Side-chain swaps in an antibody Fv directed at a cyanovirin-N domain-containing protein

The target was a cyanovirin-N domain-containing protein from leotiomyceta, possibly a single domain of it: MHFQTLLPAAVLLLATTVQGAHITWKRHSTNTCNDSGGQWHQATPGQCNALSETDRAIEIYVDDRNCNFVAYANQGCTGAVQHKYHGRGCHDMRSNDWSLRMEC

The starting binder was an antibody Fv: VH: EVQLVESGGGLVQPGGSLRLSCAASGFTVYNYYIHWVRQAPGKGLEWVASIYPEADDTSYADSVKGRFTISADTSKNTAYLQMNSLRAEDTAVYYCARQNLRDPTGTRLSYYFDYWGQGTLVTVSS VL: DIQMTQSPSSLSASVGDRVTITCRASQSTDTKVAWYQQKPGKAPKLLIYSDSTLQSGVPSRFSGSRSGTDFTLTISSLQPEDFATYYCQQAGGRSTPWTFGQGTKVEIK

Modelled complex:
Amino acid sequence: MHFQTLLPAAVLLLATTVQGAHITWKRHSTNTCNDSGGQWHQATPGQCNALSETDRAIEIYVDDRNCNFVAYANQGCTGAVQHKYHGRGCHDMRSNDWSLRMEC
Amino acid sequence: EVQLVESGGGLVQPGGSLRLSCAASGFTVYNYYIHWVRQAPGKGLEWVASIYPEADDTSYADSVKGRFTISADTSKNTAYLQMNSLRAEDTAVYYCARQNLRDPTGTRLSYYFDYWGQGTLVTVSS
Amino acid sequence: DIQMTQSPSSLSASVGDRVTITCRASQSTDTKVAWYQQKPGKAPKLLIYSDSTLQSGVPSRFSGSRSGTDFTLTISSLQPEDFATYYCQQAGGRSTPWTFGQGTKVEIK
């Protein structure tokens, strides 16, 4: 059997037609997302994502309508909630955001 | 088990074309950056191209822009490198590699290739 | 673009020696470094990511560190199976292209 024929394509296609909850996003160094940004990332519920002072905005490409991308004042998703981002597009980070977590 | 298997290498004349395949198993190509990295005989590693299929985000090294095209067919869980206008300096072993989805330590800006294929040799000579 | 300058280009060492390989980035960046081992005729294998974190299954004699723009791979007690070429790699979420050091060939003597 060839490698291509070892995958049960019908089963994989059916199993992969529904994505689990995630947010596809990237960081930007401008507040309008006019820079090229970095790479796309996937956030999943409960995973903490670090930011730095050079991060001015985030861009969301894929979102989940039942969840928010919650910004925190400190690294490690600790401290005061600063903002809750949702929806596709560029999000200017106007608060002191140091970490993000997808919360459902 | 995560695996990547390259194929499609061979001997080709300058100006010719080849299409490389990277068949993946144990993970879904749709959700990962997949990279091509090449190594000329006796030389070091050189990044060539990347694709993130979910966002159709592609990037190319300056040395291959306009000549190479990276793509993915998610129904076959396979990435491709279409190489056109081949030159002698494109002679190399071509590896495909998977980039981490996230850093388990939670640190920022950690990007690394956790799984590599065995490579496929492309020889461009007249 | 960031260049990674790796040194030395080659070295010979005896079994049991401490070996140190250094990469220097041409510019300061927040991006973490990874280290790869490549044996002749084989694909590269991830050793270290995030500057200093060992990949699963990598022996504890390997370690990585960072000081400013200098990144170091150390083998605390060289073994015969460590006979290989080592590459550092850096890439930012904001920087393209991805950059490898030129490689360091470690020969057992």

Binder residues are marked VH or VL and numbered sequentially along each chain; unmarked residues belong to the target. All structures and binding effects described here were computed, and none was measured in a laboratory.

The site combined strand residues, including T24, R27, H41, Q42 and Y61, with loop residues, including Q39, W40, Q47, A50 and D55. At the start, VH CDR-H1 and CDR-H2 gathered around W40, CDR-H3 reached from Q39 to D55, and VL R94 formed a salt bridge with D55. Each candidate was built on and compared with the template, meaning the best design up to that point.

The first candidate swapped P to V at position 104 of VH, where the proline had no steady target contact. This swap was predicted to leave binding about the same, and it was not kept. The valine only grazed A50, while VH R108 lost its hydrogen bond to S52 and its like-charge contact with R27.

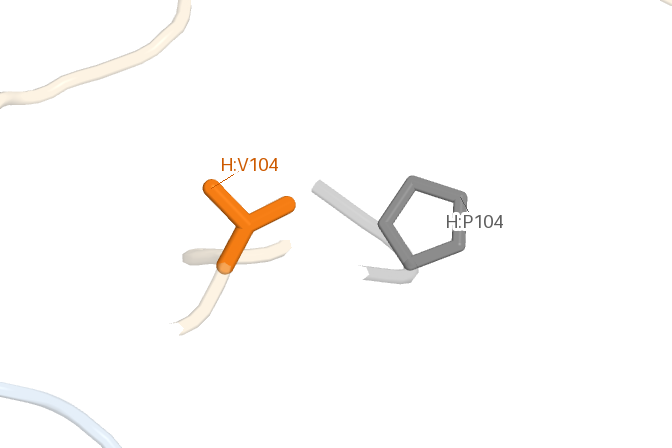
VH P to V at position 104, with the old binder laid onto the new pose, the old side chain gray and the new one orange; target residues, blue in the close-ups, are too distant to appear. Throughout, dashed lines are the polar contacts of just the one model drawn; only those that persist from model to model count as bonds in the text.

The next candidate combined that swap with Y to F at position 52 of VH, where the tyrosine lay against W40 and hydrogen-bonded to Q42. The variant was predicted to be better able to bind, and it became the template. The pose shifted, placing VH F52 against T24, W40 and Q42, while VH N31 gained a hydrogen bond to Q42. VH V104 now met Q47, C48 and N49 and made a backbone hydrogen bond with A50. Since the valine alone had been neutral, removing the hydroxyl probably allowed the new fit, perhaps with the valine's help.

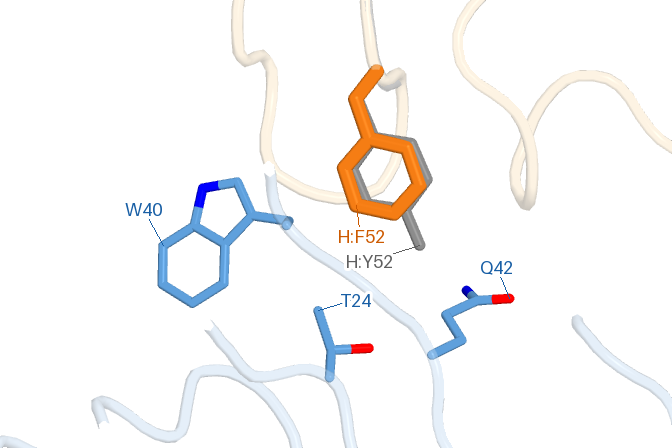
VH Y to F at position 52, with target T24, W40 and Q42.

In VH, F to M at position 52 was paired with Q to L at position 99. The phenylalanine touched T24, W40 and Q42, and the glutamine hydrogen-bonded to Q39. The modelled hold on the target was far looser than the template's, with no reliable pose. Methionine lacks a flat ring and leucine cannot make that hydrogen bond, so either could have been responsible.

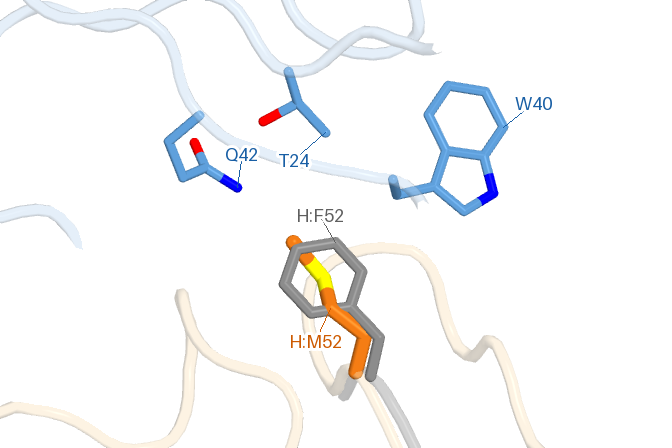
VH F to M at position 52, with target T24, W40 and Q42.

Another candidate carried Y to N at position 33 and E to L at position 54 of VH. The tyrosine rested against Q39 and hydrogen-bonded to the W40 backbone; the glutamate hydrogen-bonded to H22, T24 and Q42 and touched V62. Against the target, the pair made for a far worse predicted binder. No dependable pose emerged, plausibly because asparagine was too short and leucine offered no polar group.

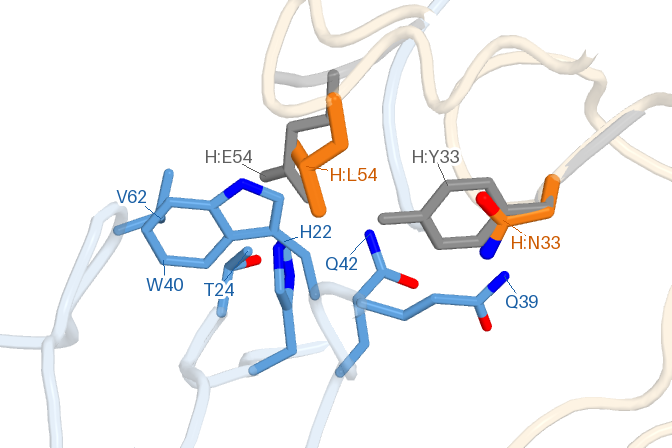
VH Y to N at position 33 and E to L at position 54, laid onto the template's pose, with target H22, T24, Q39, W40, Q42 and V62.

A to W at position 55 of VH came with V to L at position 104. The alanine sat against W40 and Y61, and the valine lay along Q47 to A50. With these swaps, the complex was expected to form far less readily, and its arrangement was uncertain. Both side chains grew, and tryptophan in particular may not have fitted the space alanine had occupied.

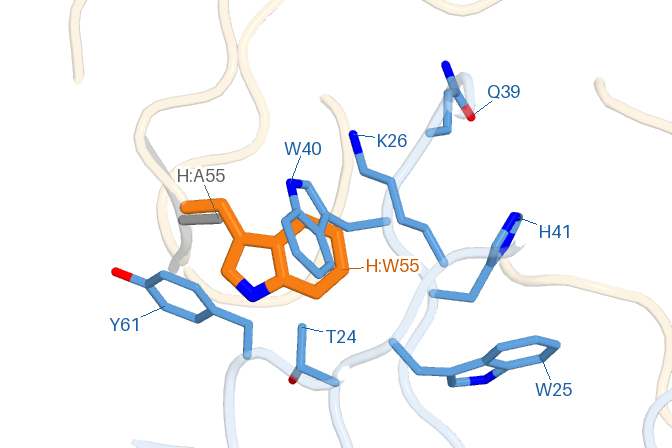
VH A to W at position 55, laid onto the template's pose, with nearby target residues including W40 and Y61.

Y to K at position 33 and D to N at position 57 of VH replaced the tyrosine contacting Q39 and W40 and an aspartate lying against W40. These swaps were predicted to worsen binding greatly, and the binder could not be placed reliably. The loss of the ring or the shift toward positive charge could have contributed.

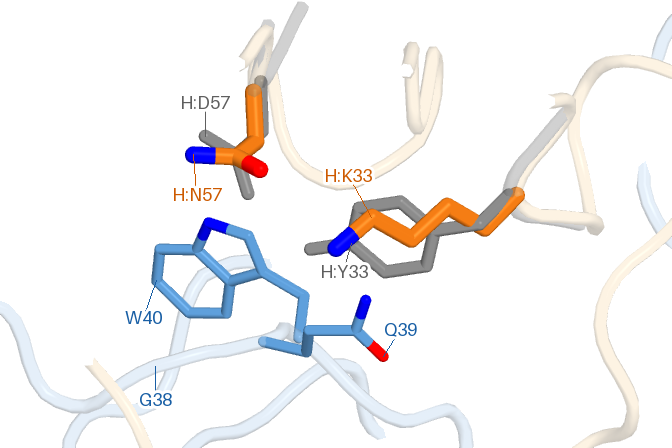
VH Y to K at position 33 and D to N at position 57, laid onto the template's pose, with target G38, Q39 and W40.

The following candidate had Y to T at position 30 and D to R at position 57 of VH. The tyrosine only brushed Q42, and the aspartate contacted W40. The variant was computed to be far less able to bind, with no trustworthy pose. A long, positive side chain may have been unsuitable beside W40, although the tyrosine could also have supported its own loop.

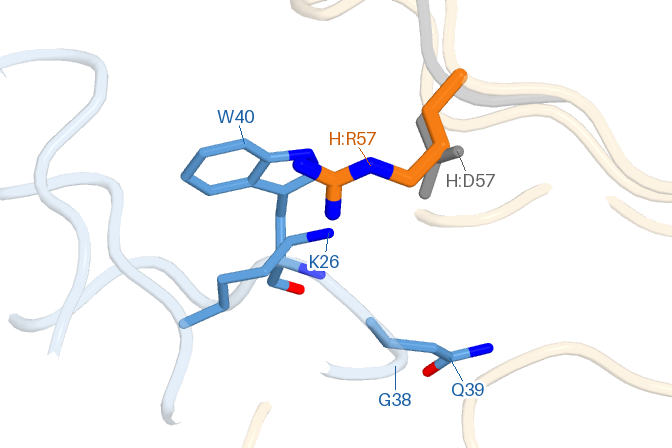
VH D to R at position 57, laid onto the template's pose, with target K26, G38, Q39 and W40.

D to Y at position 57 of VH was combined with R to L at position 102. The aspartate touched W40, while the arginine lay against H41, close to the like-charged R27. The predicted hold was looser, and the template stayed. VH Y57 kept the W40 contact, but VH L102 only skimmed H41 and Q42. VH N31 lost Q42, and VL R94 lost a backbone hydrogen bond to S36. These losses apparently outweighed any relief of charge repulsion.

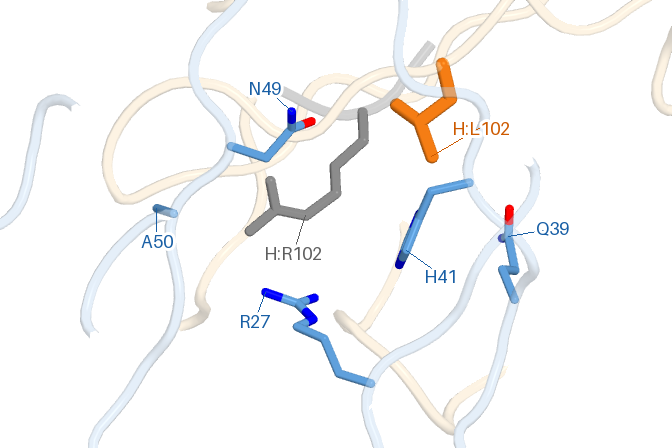
VH R to L at position 102, with target R27, Q39, H41, N49 and A50.

Y to K at position 33 of VH was then joined by V to K at position 104, replacing the residues that met Q39 and W40 and the stretch from Q47 to A50. This made for a far worse modelled binder, without a credible pose. Flexible, charged lysines were probably poor substitutes at closely fitted positions, though their effects could not be separated.

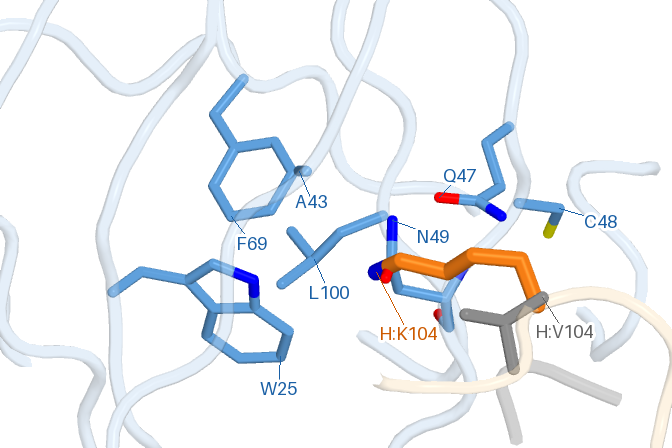
VH V to K at position 104, laid onto the template's pose, with nearby target residues including Q47, C48 and N49.

F to I at position 52 and R to W at position 102 of VH altered the ring against T24, W40 and Q42 and the arginine near H41 and R27. The complex was predicted to form far less readily, and no pose was well supported. As with methionine, a nonaromatic residue at VH position 52 may have fitted poorly, but the bulky tryptophan was also a possible cause.

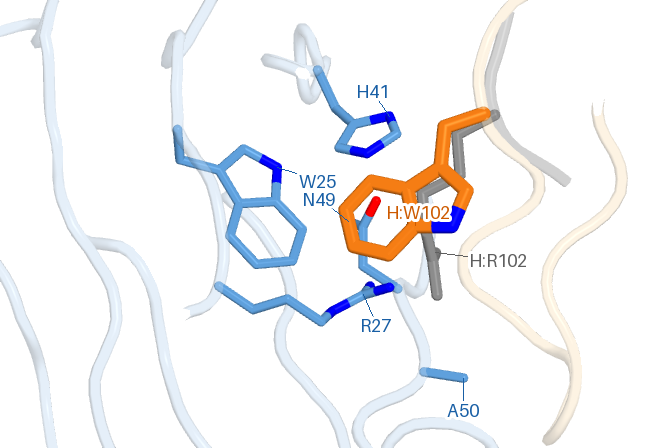
VH R to W at position 102, laid onto the template's pose, with target W25, R27, H41, N49 and A50.

L to I at position 101 and S to G at position 110 of VH changed residues with no steady target contact in the template. The pair was predicted to improve binding, and both swaps were carried forward. In a shifted pose, VH I101 lay against Q42 and made a backbone hydrogen bond with it. VH R102 gained contacts with Q42 and T44, while VH V104 lost its contact with N49 and its bond with A50. VH G110 remained out of contact. Isoleucine favors extended backbones and glycine permits tight turns, so either may have reshaped CDR-H3.

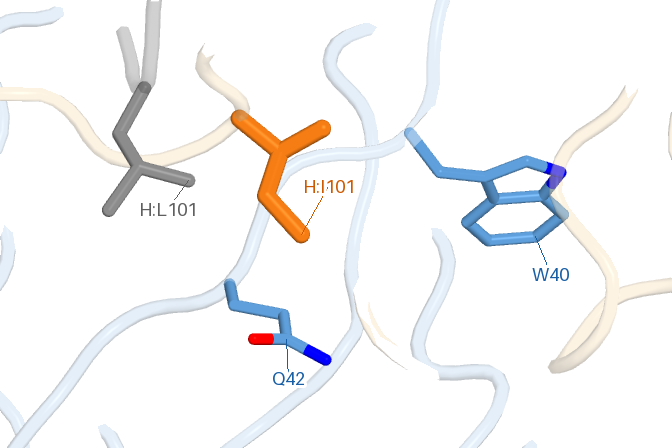
VH L to I at position 101, with target W40 and Q42.

N to D at position 100 of VH changed another residue that made no steady contact. The variant was computed to be better able to bind and became the template. The aspartate did not reach the target either, but VH D103 gained hydrogen bonds to the backbones of Q42 and T44 while giving up a salt bridge with R27. VH N31 gained a bond to Q19, and VH R102 drew away from Q42 and T44. The benefit was probably indirect, arising from the conformation of the loop.

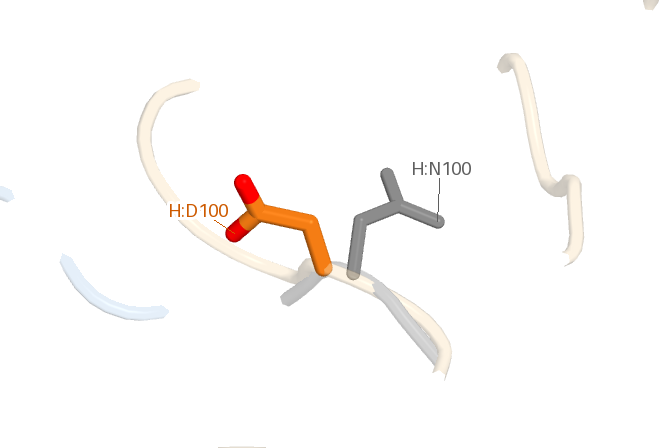
VH N to D at position 100, with no target residue close enough to be drawn.

G to I at position 106 of VH was paired with K to G at position 32 of VL. The glycine brushed R27 and A50, and the lysine had no steady contact. The modelled hold was tighter, and both swaps entered the template. VH I106 only grazed A50, VL G32 stayed clear of the target, and VH N31 lost its bond to Q19. The contacts did not explain the gain.

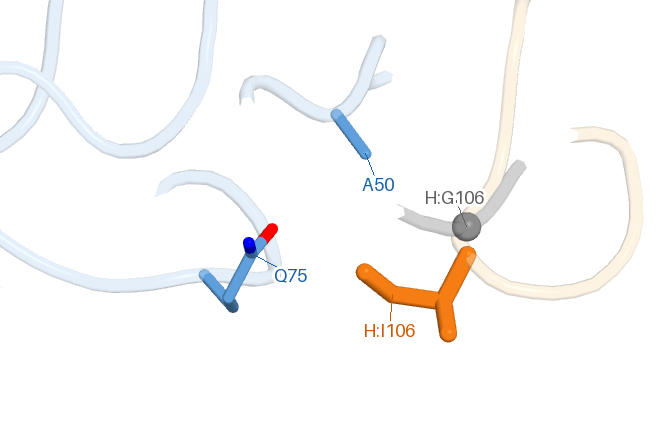
VH G to I at position 106, with target A50 and Q75.

L to S at position 109 of VH replaced a leucine in glancing contact with R27. This made for an essentially unchanged predicted binder and was not adopted. The serine lightly touched H41, and VL R94 came to rest against R27. The position seemed too peripheral for the change to matter much.

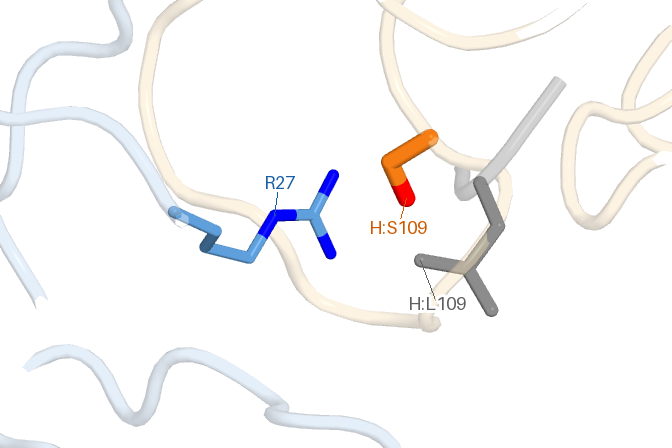
VH L to S at position 109, with target R27.

D to T at position 103 of VH was combined with R to N at position 94 of VL. The aspartate hydrogen-bonded to Q42, T44 and N49; the arginine bonded to R27, S36, G38 and T54 and formed a salt bridge with D55. The complex was expected to form far less readily. VH T103 had no steady contact, and VL N94 kept only a backbone bond to S36 and a contact with G37. VH V104 lost the backbone bond with A50 that it had by then regained. A new salt bridge between VL D30 and R27 apparently could not offset the loss of these polar networks.

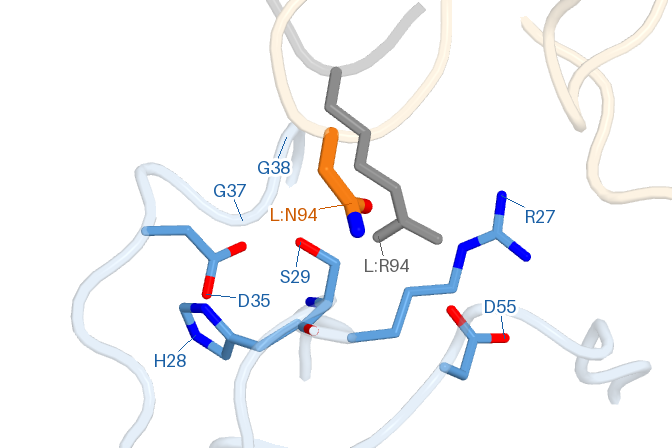
VL R to N at position 94, with nearby target residues including R27, G37, G38 and D55.

H to Y at position 35 and E to S at position 54 of VH replaced a histidine at the edge of Q39 and the glutamate bonded to H22, T24 and Q42. These swaps were predicted to worsen binding greatly and gave no reliable pose. Serine was probably too short to span the glutamate's partners, and tyrosine may have crowded the base of the binder's loops.

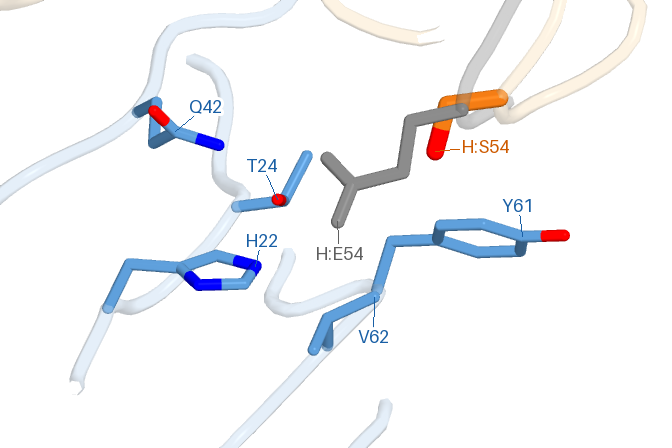
VH E to S at position 54, with target H22, T24, Q42, Y61 and V62.

E to L at position 54 and D to I at position 103 of VH replaced the acids bonded to H22, T24 and Q42 and to Q42, T44 and N49, respectively. The variant was computed to be far less able to bind. VH L54 touched only Y61, VH I103 made no steady contact, and VH N31 lost Q42, although VH Y111 gained a hydrogen bond to H41. Hydrophobic side chains of similar size apparently could not stand in for carboxylates among these polar partners.

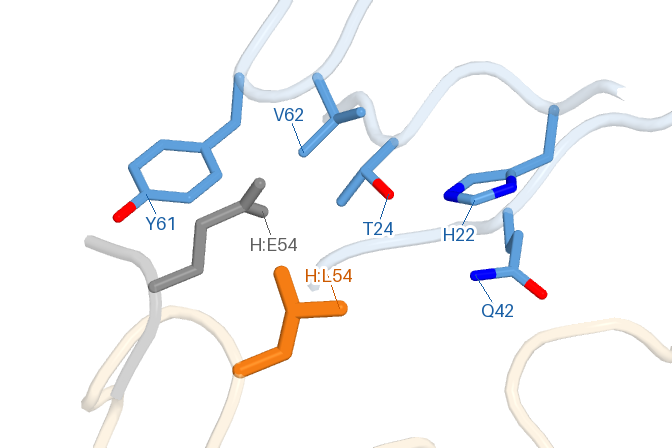
VH E to L at position 54, with target H22, T24, Q42, Y61 and V62.

Y to L at position 111 of VH was paired with R to T at position 94 of VL. The tyrosine rested against Q39, and the arginine held its network of bonds, including the D55 salt bridge. The predicted hold was far looser, and the pose was unresolved. Like asparagine, threonine lacks arginine's reach and charge, though losing the tyrosine ring may also have mattered.

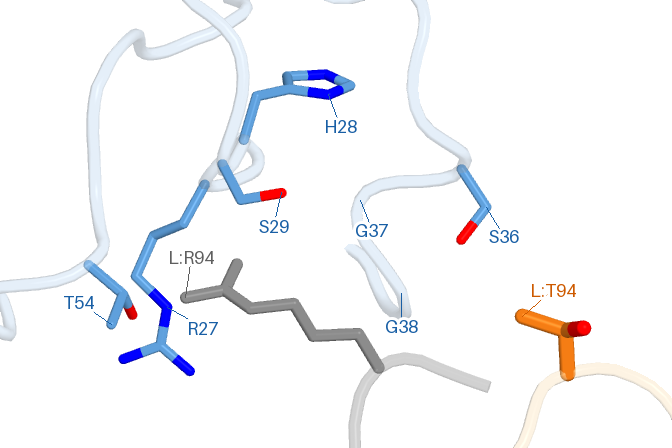
VL R to T at position 94, laid onto the template's pose, with nearby target residues including R27, S36, G38 and T54.

The best design overall carried the VH swaps Y to F at position 52, N to D at 100, L to I at 101, P to V at 104, G to I at 106 and S to G at 110, together with K to G at position 32 of VL. It was predicted to bind far better than the start, through a confidently modelled interface.

Its sequence was: VH: EVQLVESGGGLVQPGGSLRLSCAASGFTVYNYYIHWVRQAPGKGLEWVASIFPEADDTSYADSVKGRFTISADTSKNTAYLQMNSLRAEDTAVYYCARQDIRDVTITRLGYYFDYWGQGTLVTVSS VL: DIQMTQSPSSLSASVGDRVTITCRASQSTDTGVAWYQQKPGKAPKLLIYSDSTLQSGVPSRFSGSRSGTDFTLTISSLQPEDFATYYCQQAGGRSTPWTFGQGTKVEIK

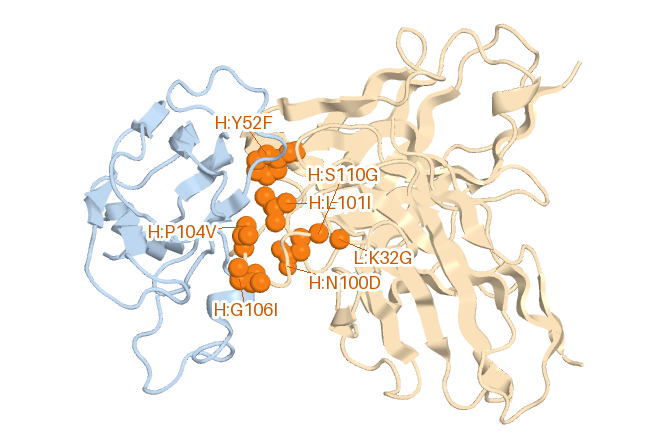
The final complex, with the target pale blue, the binder pale orange and the side chains that differ from the start shown as orange spheres.

For this target, the predictions favored close contact around Q39 and W40, supplied by aromatic VH Y33, F52 and Y111, small VH A55 and short, acidic VH D57. Around that center they favored polar side chains with enough reach: VH E54 for H22, T24 and Q42, VH N31 for Q42, VH Q99 for Q39, VH D103 for T44 and N49, and VL R94 for D55. In CDR-H3 they favored branched VH I101 and V104, whose backbones paired with Q42 and A50, and an aspartate at VH position 100 that seemed to act indirectly.

The predictions argued against removing the rings at VH positions 33 and 52, enlarging VH A55, placing positive charge at VH positions 33, 57 or 104, and replacing VH E54, VH D103 or VL R94 with shorter or uncharged residues. Because all of these unfavorable swaps came in pairs, the individual assignments remain inferences.